Minibinder variants against a Nonomuraea Zn ribbon-like protein

The binder covers a mostly helical surface on a putative RNA-binding Zn ribbon-like protein from Nonomuraea. Small and branched nonpolar side chains form a hydrophobic patch there, bordered by prolines and charged residues.

Target sequence: MALLVEARELREAICRCLDAAMAGEQGFPEPINRWAARRQPSLVRLSSDLSVVRLPPRDPVVAALAEIACDAIELIGGPDLRQVRVCASPTCGLRFADRSNAGSRQWCSMKRCGNREKVRLHRARRGEL

Starting binder, 76 residues: PAEEEVLELAGGFRLTLRRYRDGSVDADLDLENPDVSDDERIRNLLAAFGDFQARGPTPRERRAVARFLRKVLLQR

Here is the predicted structure of the unmutated complex.
Amino acid sequence: MALLVEARELREAICRCLDAAMAGEQGFPEPINRWAARRQPSLVRLSSDLSVVRLPPRDPVVAALAEIACDAIELIGGPDLRQVRVCASPTCGLRFADRSNAGSRQWCSMKRCGNREKVRLHRARRGEL
Amino acid sequence: PAEEEVLELAGGFRLTLRRYRDGSVDADLDLENPDVSDDERIRNLLAAFGDFQARGPTPRERRAVARFLRKVLLQR
């Protein structure tokens, strides 16, 4: 419960900073930076057979959100920002990298947003009767 | 890619890891059940990452998966 709220808040903080960066405006990165600072390094050991053993983090959910925050910082402040687009679906808003030649892609994925729009349109046409 | 691995993760995710000869790693995640609520999707994403980390991935693999999970998290 509490981690769901924090995950949604991190999402909103990332989205706001992405929007600001794409607009050439200043942002408020403090929530992202707070999560990134909680990154938990991989615990490593050497087995008696002299192989690397990698252990999971002690708090996997915190580690997950921290890693996501770190990735967001690299995207927002790095060169890949130029490839970021926003999905045209009004219910999605996903920021995705557009690697098409023309840079004209409107939808993040046909499975997620294109299908939703097709299903919604199909249902509306049938339901008017 | 020089190697491709498919992992079935908790939360209904299917992860494809691609390892290239230069040492770089790429990741794709597919939901098996796309019609879940936003809250359930976030729970499933977090469960999937916990499962993935328990498998002992390298730092490059963790970063590649985290990049894709950021994309999933940002989806509304």

At the start, the binder's first helix lies against target Leu4, Val61, Ala64 and Leu65, and its second against target Glu67, Ile68, Arg11 and Ile14. Salt bridges link binder Asp38 and Asp39 to target Arg11 and Arg8, and binder Arg67 and Arg70 to target Asp71. Nothing here is measured in a laboratory: structures and outcomes alike are computed predictions. Each round makes a mutation in the best design so far, called the reference, and compares the two.

Round 1 places Phe49→Met in the first helix, and the prediction is that it strongly favors binding. The phenylalanine rests on target Ala64 and Glu67, whereas methionine keeps Ala64 and reaches Leu65 and Ile68. Nearby, binder Leu46 picks up target Leu3, and binder Gln53 picks up target Pro60. A flexible chain may let the helix settle where a rigid ring fits awkwardly. This variant becomes the reference.

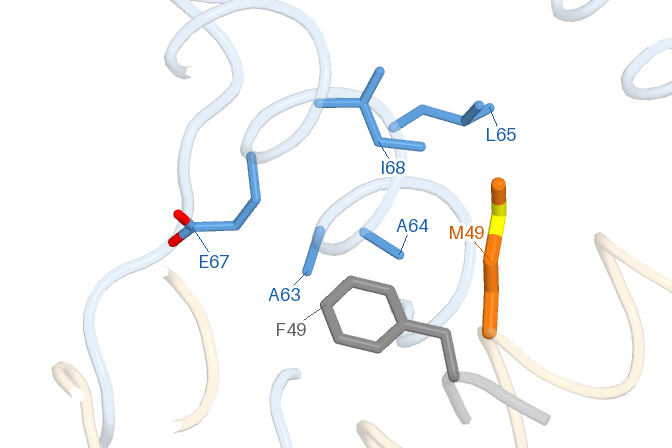
Phe49→Met beside target Ala64, Leu65, Glu67 and Ile68, with the old side chain gray, the new one orange and target residues blue. In every panel, a dashed line is a polar contact in that particular model; the discussion ignores those that don't recur across predictions.

In round 2, the model estimates that Ala66→Lys, in the second helix, greatly diminishes binding. Alanine sits against target Glu67, and lysine extends to Asp71 as well, but forms no salt bridge with either acid. Binder Arg62 also loses its hydrogen bond to the backbone of target Gln40. The long chain probably crowds a close approach, despite its complementary charge. Ala66 stays.

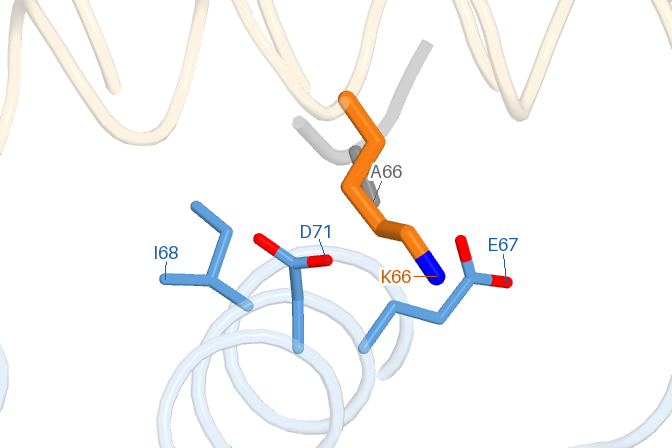
Ala66→Lys with target Glu67, Ile68 and Asp71.

Under the round 3 variant, Gly56→Glu, the interaction is expected to be disfavored. This loop glycine only grazes target Arg54, while glutamate lies against Arg54 and Pro56 without a salt bridge, and binder Thr58 loses its own contact with that arginine. Glycine allows backbone angles that other residues resist, which this loop may need. It is retained.

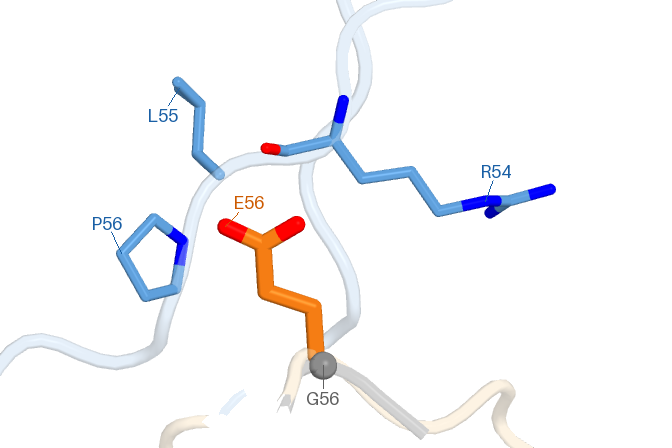
Gly56→Glu with target Arg54, Leu55 and Pro56.

Once Gln53→Phe is made in round 4, the modelled interaction is strengthened. From the first helix, glutamine touches target Pro57, Pro60 and Ala64; phenylalanine keeps these and adds Ala63 and Glu67. Binder Met49 also reaches target Val61. Prolines and alanines offer a largely nonpolar surface, which likely suits an aromatic ring better than a polar amide. The mutation joins Met49 in the reference.

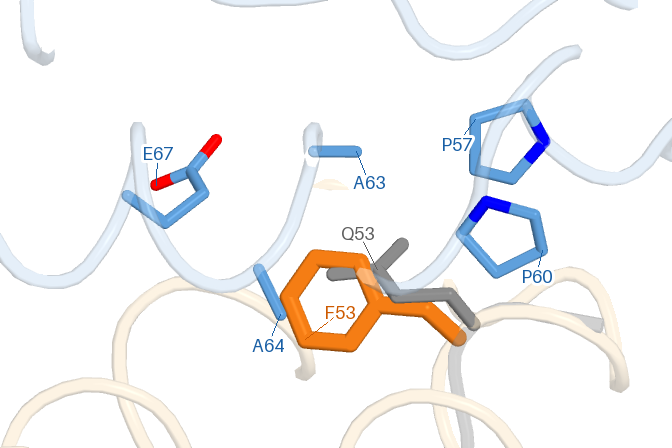
Gln53→Phe with target Pro57, Pro60, Ala63, Ala64 and Glu67.

With Asp30→Arg in place for round 5, the binder is predicted to bind about as well as before. The aspartate, on the third strand, scarcely meets target Lys111, and arginine brings a like charge near it. Any repulsion may be softened by water at this margin of the interface. The reference is unchanged.

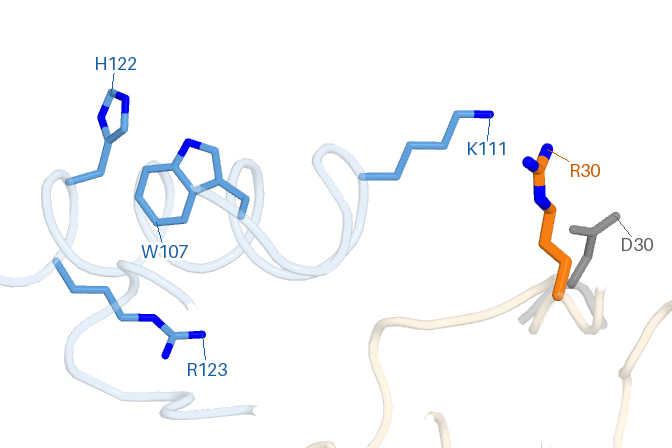
Asp30→Arg with target Trp107, Lys111, His122 and Arg123.

Round 6 tries Met49→Ala, and the prediction, in a word, is neutral. Methionine touches target Val61, Ala64, Leu65 and Ile68, whereas alanine only brushes Pro60 and Ala64. This suggests that round 1 owes more to removing the ring than to methionine's contacts, although binder Phe53 is now present and may cushion the loss. Met49 is kept.

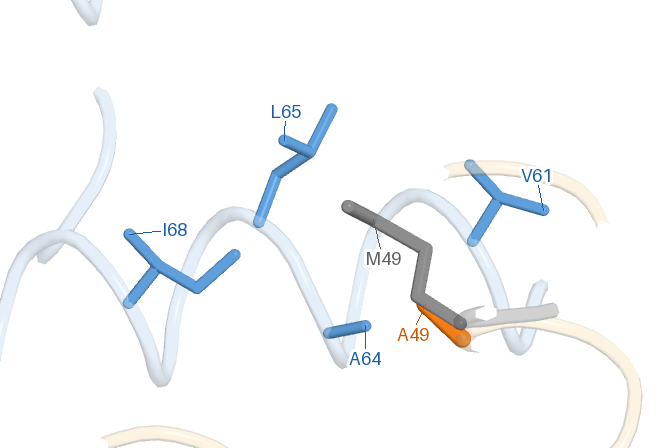
Met49→Ala with target Val61, Ala64, Leu65 and Ile68.

In round 7, Leu69→Thr seems inconsequential for computed binding. Both side chains reach target Ile68 from the second helix. Binder Met49 loses several contacts while binder Leu46 gains target Ala7, again suggesting that the methionine's packing is dispensable. The reference keeps leucine.

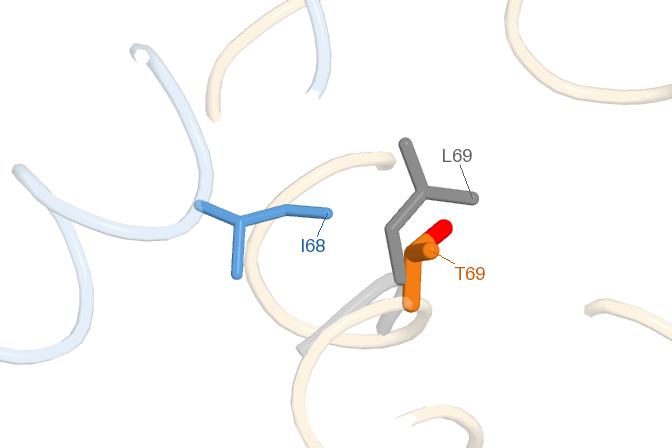
Leu69→Thr with target Ile68.

For round 8, the model estimates that Lys71→Leu leaves binding essentially unchanged. The lysine, in the second helix, skims target Leu94, Ala97 and Arg105, while leucine settles against Leu94 and Phe96. The new hydrophobic contact brings no evident benefit, perhaps because it is peripheral, and the mutation is not carried forward.

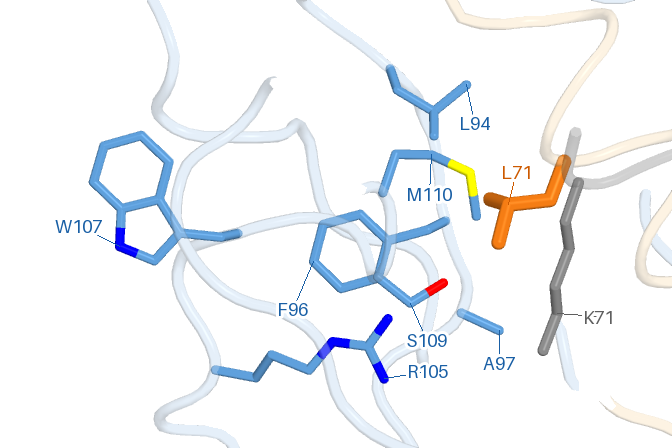
Lys71→Leu with target Leu94, Phe96, Ala97 and Arg105.

Under Leu46→Lys, in round 9, the interaction is predicted to be disfavored. Leucine, in the first helix, nestles among target Leu3, Val61 and Leu65. Lysine instead meets target Pro60 and Val61, the whole binder shifts, and the salt bridges from binder Asp38 and Asp39 disappear. The likely cause is the cost of burying a charge in a hydrophobic patch. Leu46 stays.

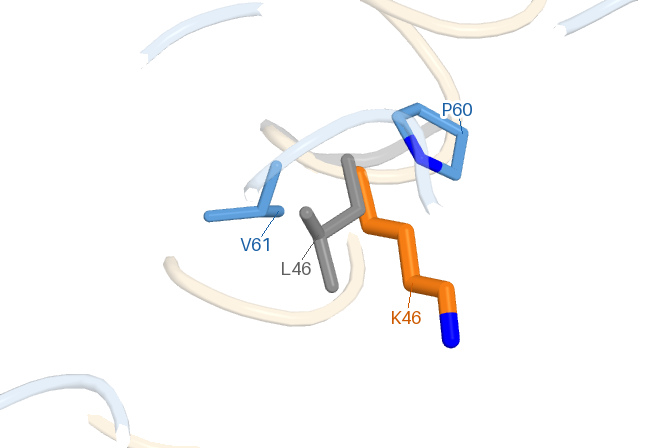
Leu46→Lys with target Pro60 and Val61, the old binder laid onto the new pose.

Once round 10 introduces Leu73→Tyr in the second helix, the modelled interaction is undermined. Leucine touches target Ala7 and Arg11. Tyrosine hydrogen-bonds to their backbone and also reaches target Leu10, Leu65 and Ile68, but binder Phe53 loses target Pro57 and binder Met49 loses target Val61. The larger, more polar side chain may disturb the overall fit even as it adds local contacts. Leucine is retained.

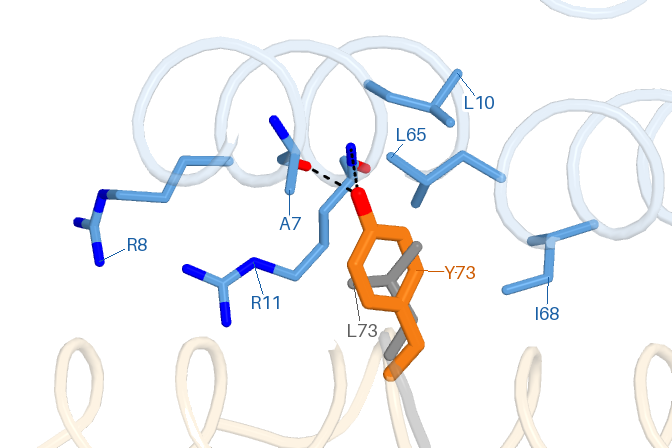
Leu73→Tyr with target Ala7, Leu10, Arg11, Leu65 and Ile68.

With Lys71→Ala in round 11, the binder is expected to bind much the same. Lysine's glancing contacts shrink to a faint one with target Leu94. Together with round 8, this suggests that the side chain here contributes little. The reference stands.

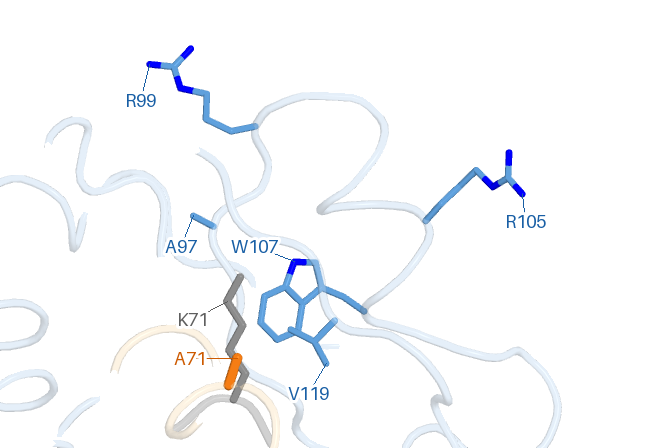
Lys71→Ala with target Ala97, Arg99, Arg105 and Trp107.

Round 12 makes Arg18→Gln, and its computed effect is best summed up as neutral. Neither residue holds a lasting contact with the target from the second strand, so removing the charge presumably costs the interface nothing. Arginine remains.

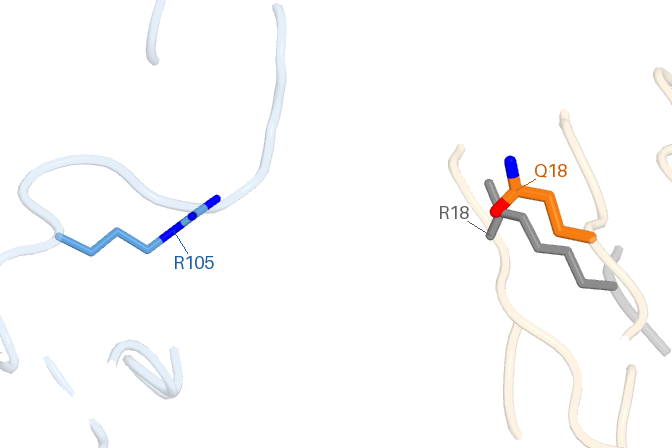
Arg18→Gln with target Arg105.

In round 13, Ala54→Arg appears to make no difference to predicted binding. Both residues rest on target Pro60 from the first helix, and arginine's extra length and charge find no new partner. The mutation is set aside.

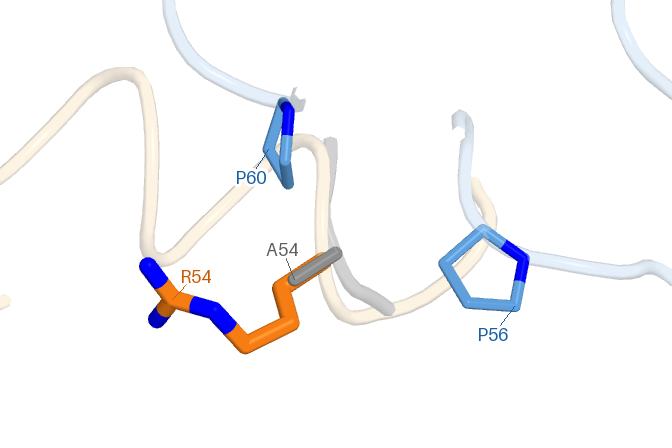
Ala54→Arg with target Pro56 and Pro60.

The model estimates that Asp28→Asn, in round 14, does not appreciably change binding. The swap preserves shape and removes a charge on the third strand, where neither residue consistently reaches the target. The reference keeps aspartate.

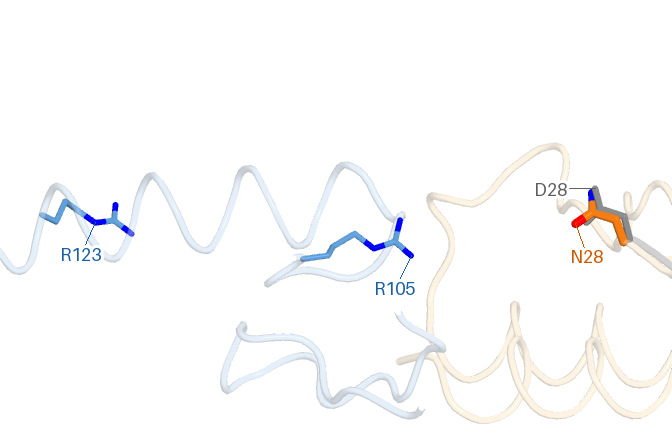
Asp28→Asn with target Arg105 and Arg123.

Under the round 15 variant, Arg76→Tyr, the interaction is expected to be largely unaffected. The binder's terminal arginine forms a salt bridge with target Glu12 but also sits near the like charge of target Arg11. Tyrosine only skirts target Arg11 and Arg112, so the lost attraction and lost repulsion may cancel. Arg76 stays.

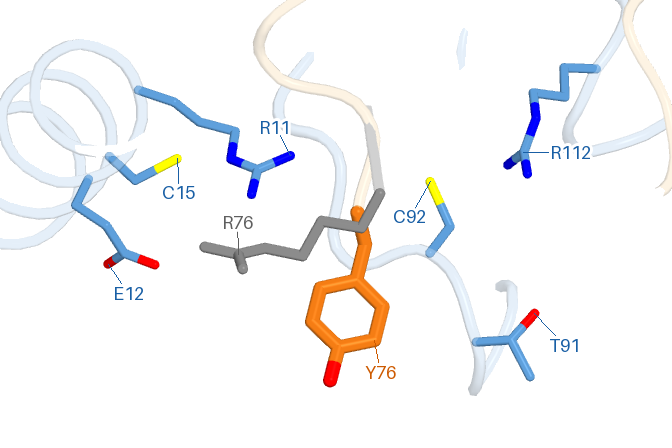
Arg76→Tyr with target Arg11, Glu12 and Arg112.

Once Thr58→Leu is made in round 16, the modelled interaction is preserved. Either side chain leans on target Arg54 from the loop between the binder's helices. Binder Arg62 loses its packing against target Glu67 without apparent cost. Threonine is kept.

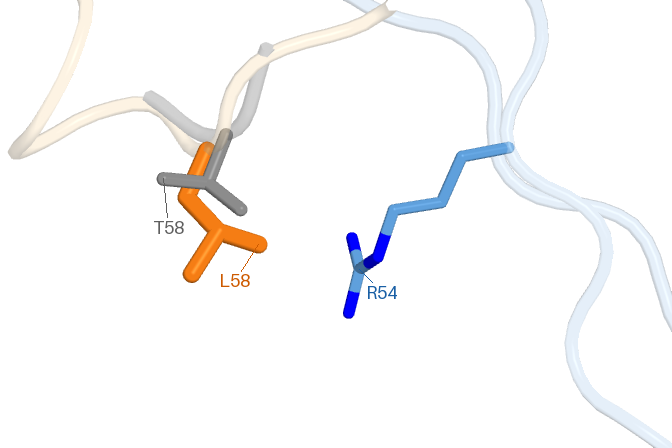
Thr58→Leu with target Arg54.

With Thr58→Glu in round 17, predicted binding is about the same. Glutamate lies against target Arg54 as threonine does, without forming a salt bridge. Since polar, nonpolar and acidic residues fare alike, this contact seems to have little chemical preference. The reference is unchanged.

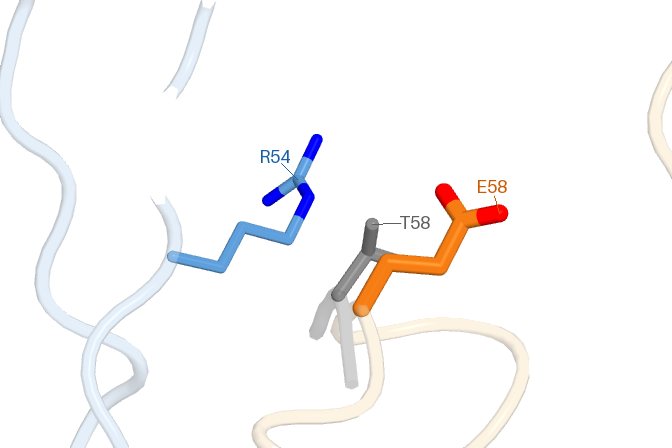
Thr58→Glu with target Arg54.

The best design overall carries Phe49→Met + Gln53→Phe. It is predicted to bind far better than the start, and its interface is modelled with confidence.

Final sequence: PAEEEVLELAGGFRLTLRRYRDGSVDADLDLENPDVSDDERIRNLLAAMGDFFARGPTPRERRAVARFLRKVLLQR

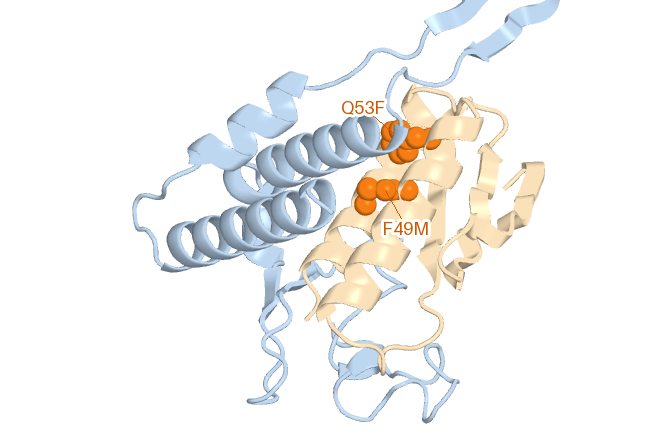
The final complex, with the target pale blue, the binder pale orange and the side chains of Phe49→Met + Gln53→Phe as orange spheres.

The predictions favor a binder that covers this target's hydrophobic patch with nonpolar side chains of suitable size. That means leucine at binder position 46 against target Leu3, Val61 and Leu65, phenylalanine at 53 over the target's prolines and alanines, and leucine at 73 beside target Ala7. Binder position 49 does well with flexible methionine or small alanine, 66 with alanine, and 56 with glycine. Around this core, the best design pairs binder Asp38 and Asp39 with target Arg11 and Arg8, and binder Arg62, Arg67 and Arg70 with target Glu67 and Asp71, though no round tests those residues directly.

The predictions argue against phenylalanine at binder position 49, tyrosine at 73, lysine at 46 or 66, and glutamate at 56. Binder positions 18, 28, 30, 54, 58, 69, 71 and 76 tolerate the substitutions tried but gain nothing from them. On this surface, modelled binding appears to reward a comfortable fit more than extra contacts or a nearby opposite charge.